# Antibody variants against a DUF3081 domain-containing protein

Target, a DUF3081 domain-containing protein from Alteromonadales: MRIELQELKEEMIARGVNESIYAIDTLPSYEGFCIYDARSEIEVFYFERGNRFELQRFKDVQEAITCFKQLVFNEK

Starting antibody Fv, with heavy (H:) and light (L:) chains each numbered sequentially: VH: QVQLVQSGAEVKKPGASVKVSCKAFGYTFTSHSMHWVRQAPGQGLEWVGWILIIFGFIKYAQKFQGRVTMTRDTSISTAYMELSRLRSDDTAVYYCARDYKDGRYHYFDVWGQGTMVTVSS VL: DIQMTQSPSSVSASVGDRVTIACRASQDIGSDLNWYQQRPGKAPQLLIYAASTLQSGVPSRFSGSGSGTDFTLTINSLQPEDFATYYCQQTILLDWTFGGGTKLEIK

Predicted structure:
Amino acid sequence: MRIELQELKEEMIARGVNESIYAIDTLPSYEGFCIYDARSEIEVFYFERGNRFELQRFKDVQEAITCFKQLVFNEK
Amino acid sequence: QVQLVQSGAEVKKPGASVKVSCKAFGYTFTSHSMHWVRQAPGQGLEWVGWILIIFGFIKYAQKFQGRVTMTRDTSISTAYMELSRLRSDDTAVYYCARDYKDGRYHYFDVWGQGTMVTVSS
Amino acid sequence: DIQMTQSPSSVSASVGDRVTIACRASQDIGSDLNWYQQRPGKAPQLLIYAASTLQSGVPSRFSGSGSGTDFTLTINSLQPEDFATYYCQQTILLDWTFGGGTKLEIK
Repeated sequence: MRIELQELKEEMIARGVNESIYAIDTLPSYEGFCIYDARSEIEVFYFERGNRFELQRFKDVQEAITCFKQLVFNEK
Repeated sequence: QVQLVQSGAEVKKPGASVKVSCKAFGYTFTSHSMHWVRQAPGQGLEWVGWILIIFGFIKYAQKFQGRVTMTRDTSISTAYMELSRLRSDDTAVYYCARDYKDGRYHYFDVWGQGTMVTVSS
Repeated sequence: DIQMTQSPSSVSASVGDRVTIACRASQDIGSDLNWYQQRPGKAPQLLIYAASTLQSGVPSRFSGSGSGTDFTLTINSLQPEDFATYYCQQTILLDWTFGGGTKLEIK
């Protein structure tokens, strides 16, 4: 797991975010917001029972983290 | 009490479009997803699609891709399904159904009364 | 896509009989299977979710069993109100599919 994603995971835990609604560098079993290191790029999406929604790809991990946080916190 | 109330029956000609509404009562509309299911006369249930109400994410059954549009208006707790380029085999009762989650399990716990759409040439 | 096959397509039975209805999934769906009852002219109603969990208010004469690919709905001691069409439904993938239905008719 990239250091930036490890730091994000620690931040989400420290902020008390419900761990059932997101996944970092893994897929949830059924549903959740995801940020995933696909090696050549970072993917951000909502996952629902075998489907990826609003998939966005980033070269820059901080841009991906910003996008992921906007989804999880329902921010504009 | 939780209830889904659909718009009234429609009669359409081939090539037209129909938009069916589904108004939710008695629960927080944005806390559940919604499905649309149809049933042709004398036939079984056929899934049309799904919408995650809070964000508007959608998935349509392959058969309807390109002809169906699902939307919602959270200000009036109403979901919509529009089917275009109608043909006679689109004649069916169209249901909305609330997706209820109990742990990881999902089921349709509340259904609308159904909207009959008749397409006659 | 996951295909759901119900059998039989119809069954005739008498009040007091025991009836079983089968549902087979084209791939392993774990326990993500629901059963619905539909009376003529009415919307479907949930009977069972998670393969075997009865919905609140459903009589105990209904039971569901199975996991993986093979599932059964059993109705013990049929009542007049049980004559309806029954559908299974998989919910493991979002492309949710129903079985073809089983019509239960009075003999």

All structures and binding effects described here were predicted by computation, not measured by experiment.

## CDR-H2 and the target's aromatic residues

With H:Phe55→Leu and H:Phe57→Leu, the antibody was predicted to bind far more strongly than the starting design. Position 55 kept its contact with target Phe33 and exchanged Asn74 for the target's Leu55 and Leu71. Position 57 stayed against target Tyr46 and Phe53, trading Glu54 for target Leu55. The smaller side chains may have fitted this hydrophobic surface better, though neither was tested alone. This variant became the running best.

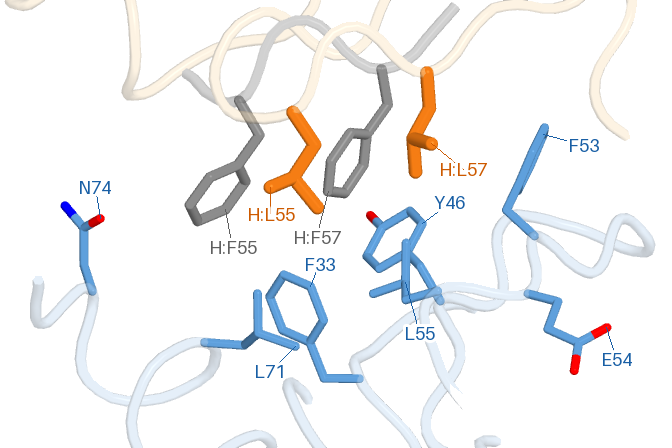
H:Phe55→Leu and H:Phe57→Leu, with old side chains gray, new ones orange, and target residues including Phe33, Tyr46, Phe53, Leu55 and Leu71 blue. Dashes in these pictures mark polar contacts in a single prediction; the description keeps to bonds found in a majority of the models.

## The CDR3 loops around target Arg49

For H:His106→Asn with L:Ile92→Trp, predicted binding was lower, and both were set aside. The histidine had touched and hydrogen-bonded to target Glu31, whereas asparagine bonded to Arg49. The isoleucine had rested on target Tyr30, whereas tryptophan only grazed Arg49. H:Lys101 also lost its salt bridge to target Glu31, suggesting that polar contacts with this carboxylate mattered.

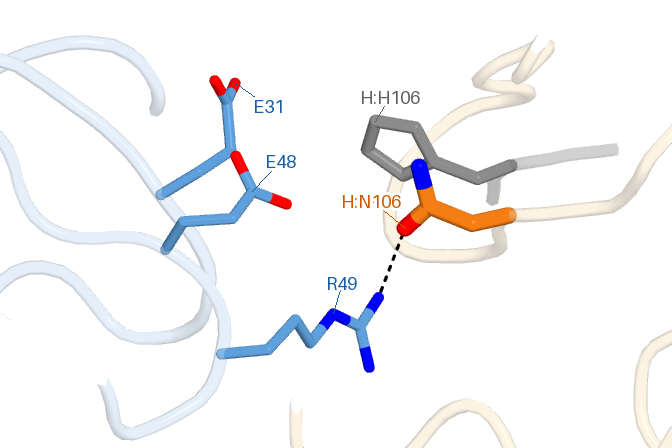
H:His106→Asn beside target Glu31, Glu48 and Arg49.

Once L:Trp96→Ala was introduced, the target was expected to be held more tightly. The tryptophan had only brushed target Glu48 and Arg49, and alanine made no lasting contact. Arg49 switched its salt bridge from L:Asp32 to H:Asp99, perhaps because removing the ring made room. Although H:Asp99 also approached the like-charged target Glu48, and H:Arg104 and H:His106 each lost a contact, the mutation joined the running best.

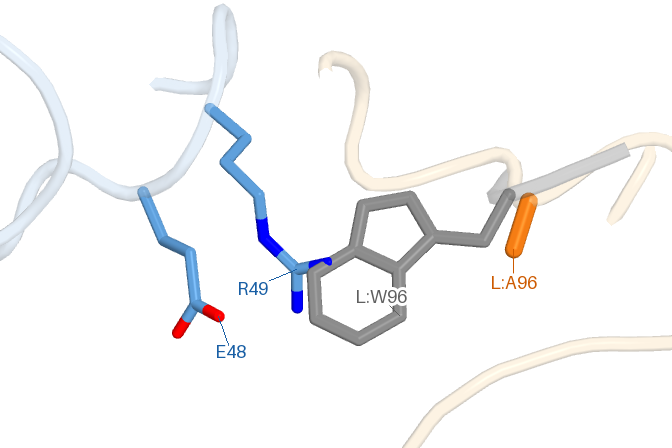
L:Trp96→Ala beside target Glu48 and Arg49.

## CDR-H2 and CDR-L3

The computed verdict on H:Leu52→Asn with H:Ile54→Lys was a probable gain in affinity, and both entered the running best. Position 52 eased away from target Tyr46, which H:Leu55 now contacted. At position 54, the long, amine-tipped lysine turned a faint contact with target Asn74 into a hydrogen bond. Either mutation could have supplied the benefit.

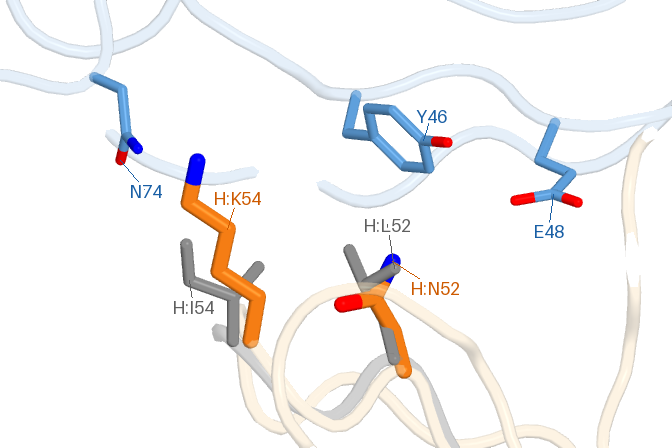
H:Leu52→Asn and H:Ile54→Lys with target Tyr46, Glu48 and Asn74.

Carrying H:Asn52→Asp and L:Thr91→Asp, the antibody was predicted to bind far less strongly, so neither was kept. H:Asp52 lost the light contact with target Tyr46, L:Asp91 lost a backbone hydrogen bond with target Arg49, and H:Lys54 no longer bonded to target Asn74. Neither carboxylate gained a salt bridge that might have repaid the cost of shedding water.

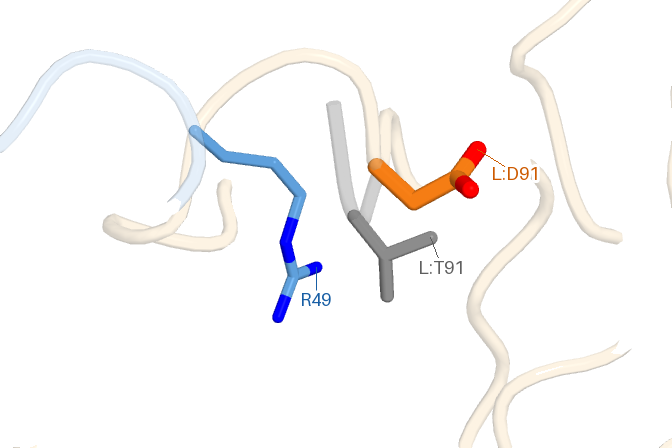
L:Thr91→Asp beside target Arg49.

For L:Asp95→Pro, modelled binding was about steady, and the running best was unchanged. The aspartate had scarcely reached target Asn51, and proline made no stable contact. Nearby, L:Leu94 gained a backbone hydrogen bond to Asn51, possibly offsetting its own reduced packing and the loss of the bond between L:Thr91 and target Arg49.

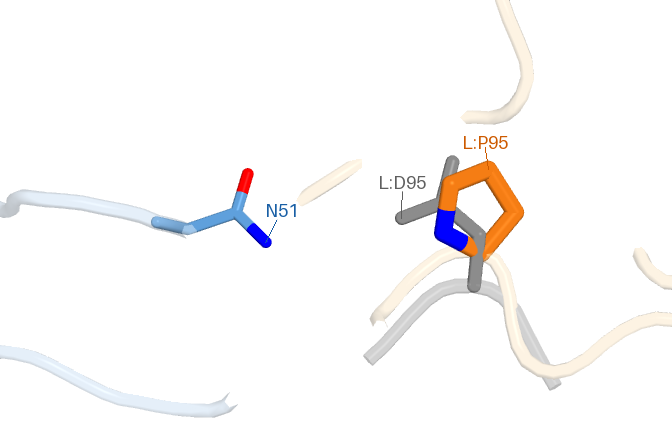
L:Asp95→Pro beside target Asn51.

With H:Leu55→Pro in place, the target was expected to be held far more weakly. Leucine had spanned target Phe33 and Tyr46, while proline reached only Phe33. Its short ring probably covered less of the aromatic surface and may have constrained the loop. Leucine was retained.

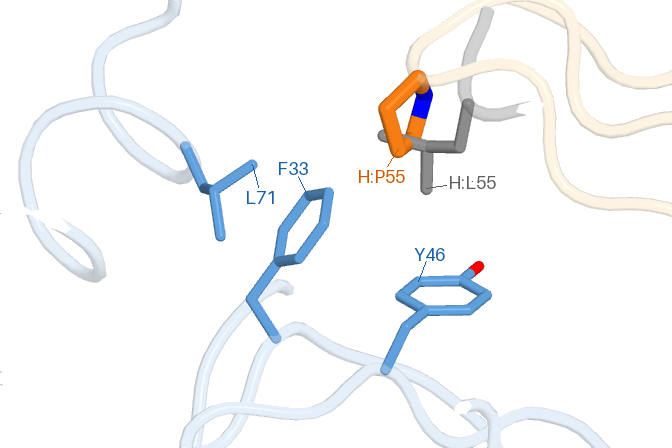
H:Leu55→Pro with target Phe33, Tyr46 and Leu71.

The prediction for H:Lys54→Leu with L:Thr91→Trp pointed to a large loss in affinity, and the pair was dropped. Leucine could not supply lysine's hydrogen bond to target Asn74. Tryptophan lay against target Arg49 but lacked threonine's backbone hydrogen bond, and L:Leu94 no longer packed against that arginine. Added hydrophobic surface apparently did not replace the lost contacts.

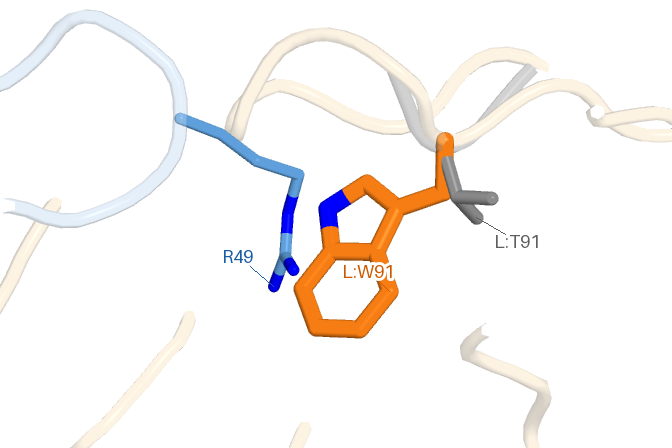
L:Thr91→Trp beside target Arg49.

## Contacts along target Glu48 to Phe53

Mutated by L:Leu93→Pro and L:Leu94→Ile, the antibody was predicted to bind less strongly, and both leucines stayed. Position 93 remained at the fringe of target Arg49. L:Ile94 preserved packing against target Glu48, Arg49, Asn51 and Phe53 but lost the main-chain hydrogen bond with Arg49, while H:Arg104 lost its bond to target Tyr30. Proline and β-branched isoleucine both restrict backbone geometry, so either might have shifted CDR-L3.

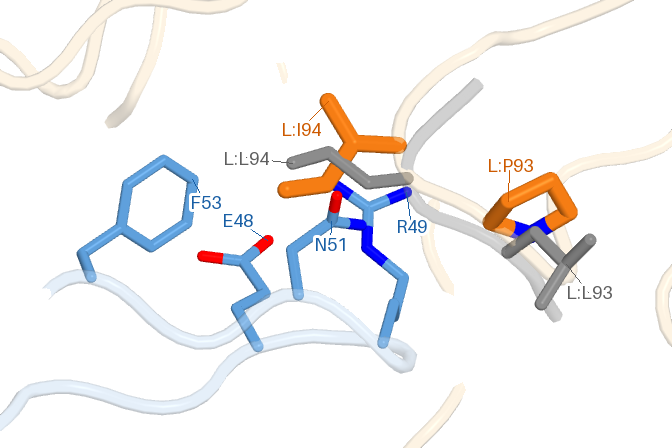
L:Leu93→Pro and L:Leu94→Ile with target Glu48, Arg49, Asn51 and Phe53.

For L:Leu94→Gln, computed binding was much lower, and the mutation was rejected. Glutamine hydrogen-bonded to target Glu48 and Asn51 but gave up packing against Arg49 and Asn51, along with the main-chain bond to Arg49. H:Lys59 also lost its bond to target Asn51. The new polar contacts seemed a poor exchange for leucine's close fit.

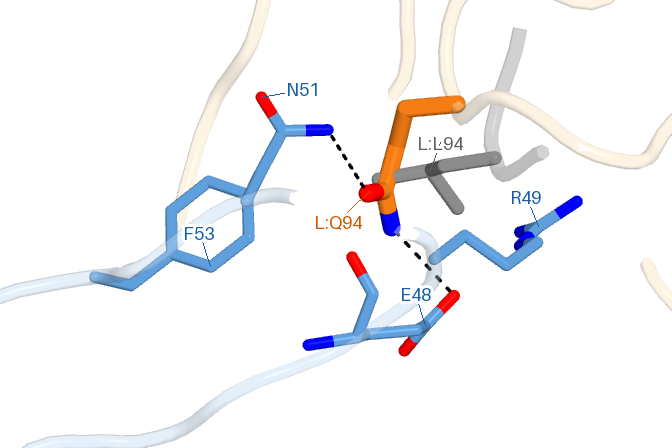
L:Leu94→Gln among target Glu48, Arg49, Asn51 and Phe53.

After H:Trp50→Ile, the hold on the target was expected to be weaker. This CDR-H2 tryptophan had leaned on target Phe53, whereas isoleucine merely skimmed Arg49. The broad indole probably offered reach and aromatic contact that the smaller side chain could not, and it was kept.

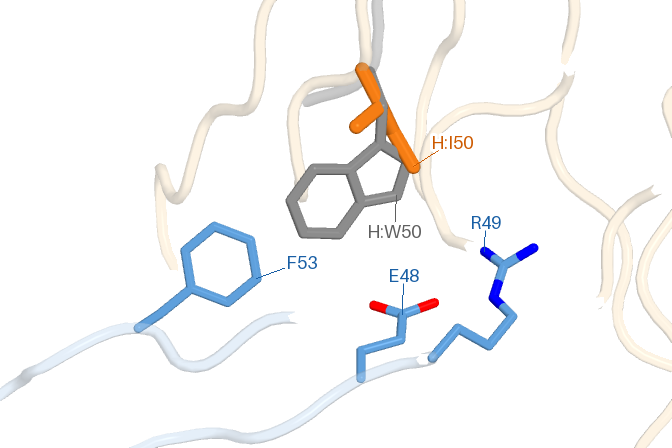
H:Trp50→Ile with target Glu48, Arg49 and Phe53.

As modelled, L:Leu93→Phe probably made no real difference to affinity, and it was not carried forward. Both side chains made only glancing contact with target Arg49, consistent with a peripheral position that tolerated a larger group without profiting from it.

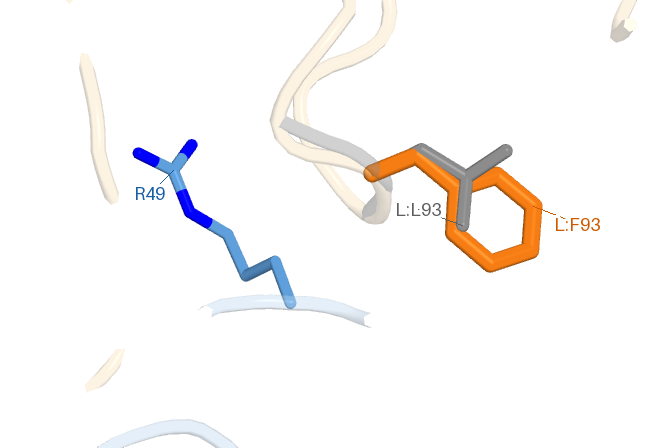
L:Leu93→Phe beside target Arg49.

With H:Asp99→Gln, the antibody was predicted to bind far less strongly. In CDR-H3, neutral glutamine removed the like-charge pairing with target Glu48 and hydrogen-bonded to both Glu48 and Arg49. However, the salt bridge to Arg49 vanished, as did H:Lys101's packing against target Glu31. The aspartate's attraction apparently outweighed its repulsion, and it stayed.

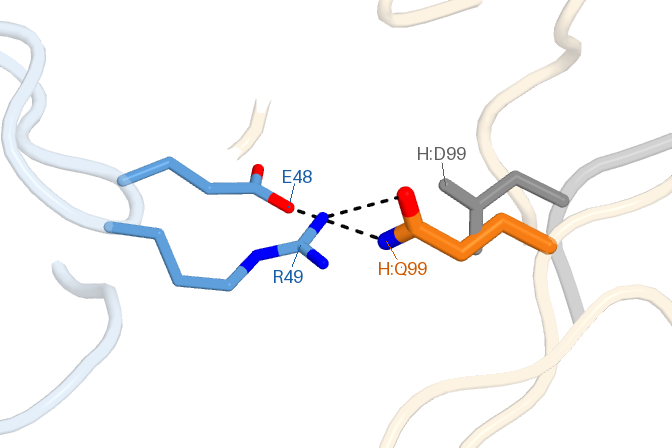
H:Asp99→Gln beside target Glu48 and Arg49.

## CDR-H2 beside target Phe33 and Tyr46

For H:Asn52→Tyr with H:Leu55→Glu, predicted binding was far lower, and neither was adopted. The asparagine had grazed target Tyr46, and the leucine had covered Phe33 and Tyr46. No reliable bound structure emerged, so contacts could not explain the result. Crowding at position 52 or a charge against the aromatic surface were possible causes.

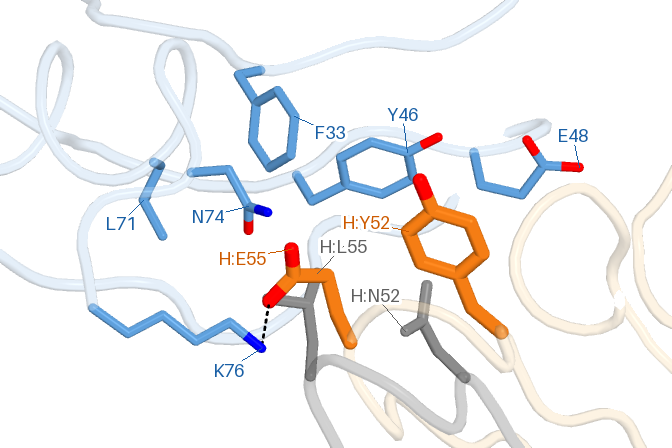
H:Asn52→Tyr and H:Leu55→Glu with target residues including Phe33, Tyr46, Leu71 and Asn74.

With H:Leu55→Ile, the target was expected to be held more weakly, so leucine remained. Both isomers contacted target Phe33 and Tyr46, but the hydrogen bond from H:Lys54 to target Asn74 disappeared. Branching closer to the backbone may have displaced the neighbouring lysine.

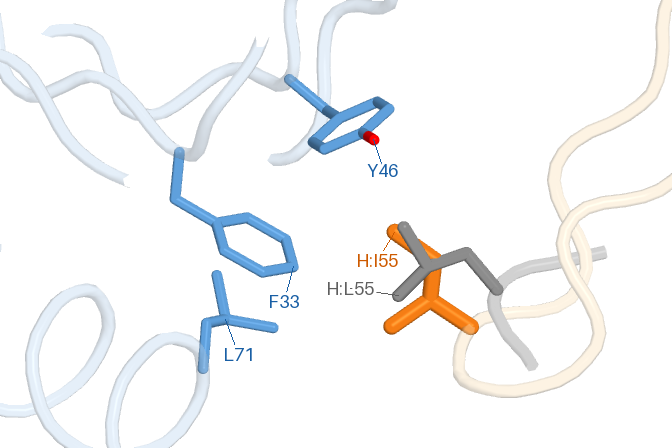
H:Leu55→Ile with target Phe33, Tyr46 and Leu71.

## The whole interface

The best design combined H:Leu52→Asn, H:Ile54→Lys, H:Phe55→Leu, H:Phe57→Leu and L:Trp96→Ala. It was predicted to bind far better than the start, with moderate confidence in the modelled interface.

Final sequence: VH: QVQLVQSGAEVKKPGASVKVSCKAFGYTFTSHSMHWVRQAPGQGLEWVGWINIKLGLIKYAQKFQGRVTMTRDTSISTAYMELSRLRSDDTAVYYCARDYKDGRYHYFDVWGQGTMVTVSS VL: DIQMTQSPSSVSASVGDRVTIACRASQDIGSDLNWYQQRPGKAPQLLIYAASTLQSGVPSRFSGSGSGTDFTLTINSLQPEDFATYYCQQTILLDATFGGGTKLEIK

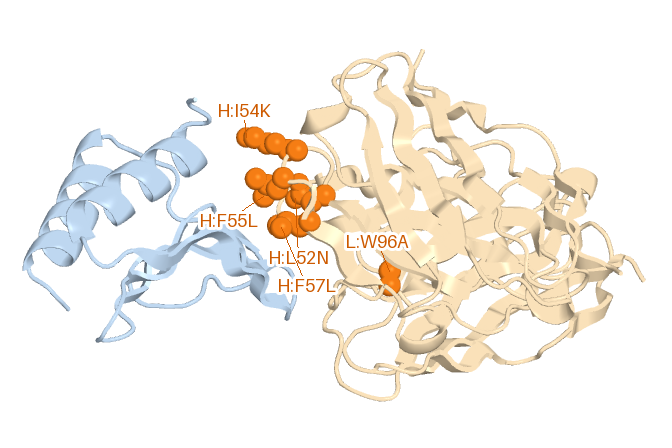
The final complex, with the target pale blue, the antibody pale orange, and side chains that differ from the start as orange spheres.

The predictions favored leucines at H:55 and H:57 against target Phe33, Tyr46, Phe53 and Leu55, with tryptophan at H:50 against Phe53. Around target Arg49, they favored a negative charge at H:99, a small residue at L:96, and the backbone hydrogen bonds of L:Thr91 and the closely packed L:Leu94. Polar contacts completed the interface: H:Lys54 with target Asn74, H:Lys59 with target Asn51, H:Arg104 with target Tyr30, and H:Lys101 and H:His106 with target Glu31.

They disfavored proline or isoleucine at H:55, isoleucine at H:50, and glutamine at L:94 or H:99. Acidic or bulky aromatic residues at H:52 and L:91 also fared poorly, though only in paired mutations. Overall, the predictions favored well-fitted hydrophobic side chains and intact salt bridges over extra hydrogen bonds gained at their expense.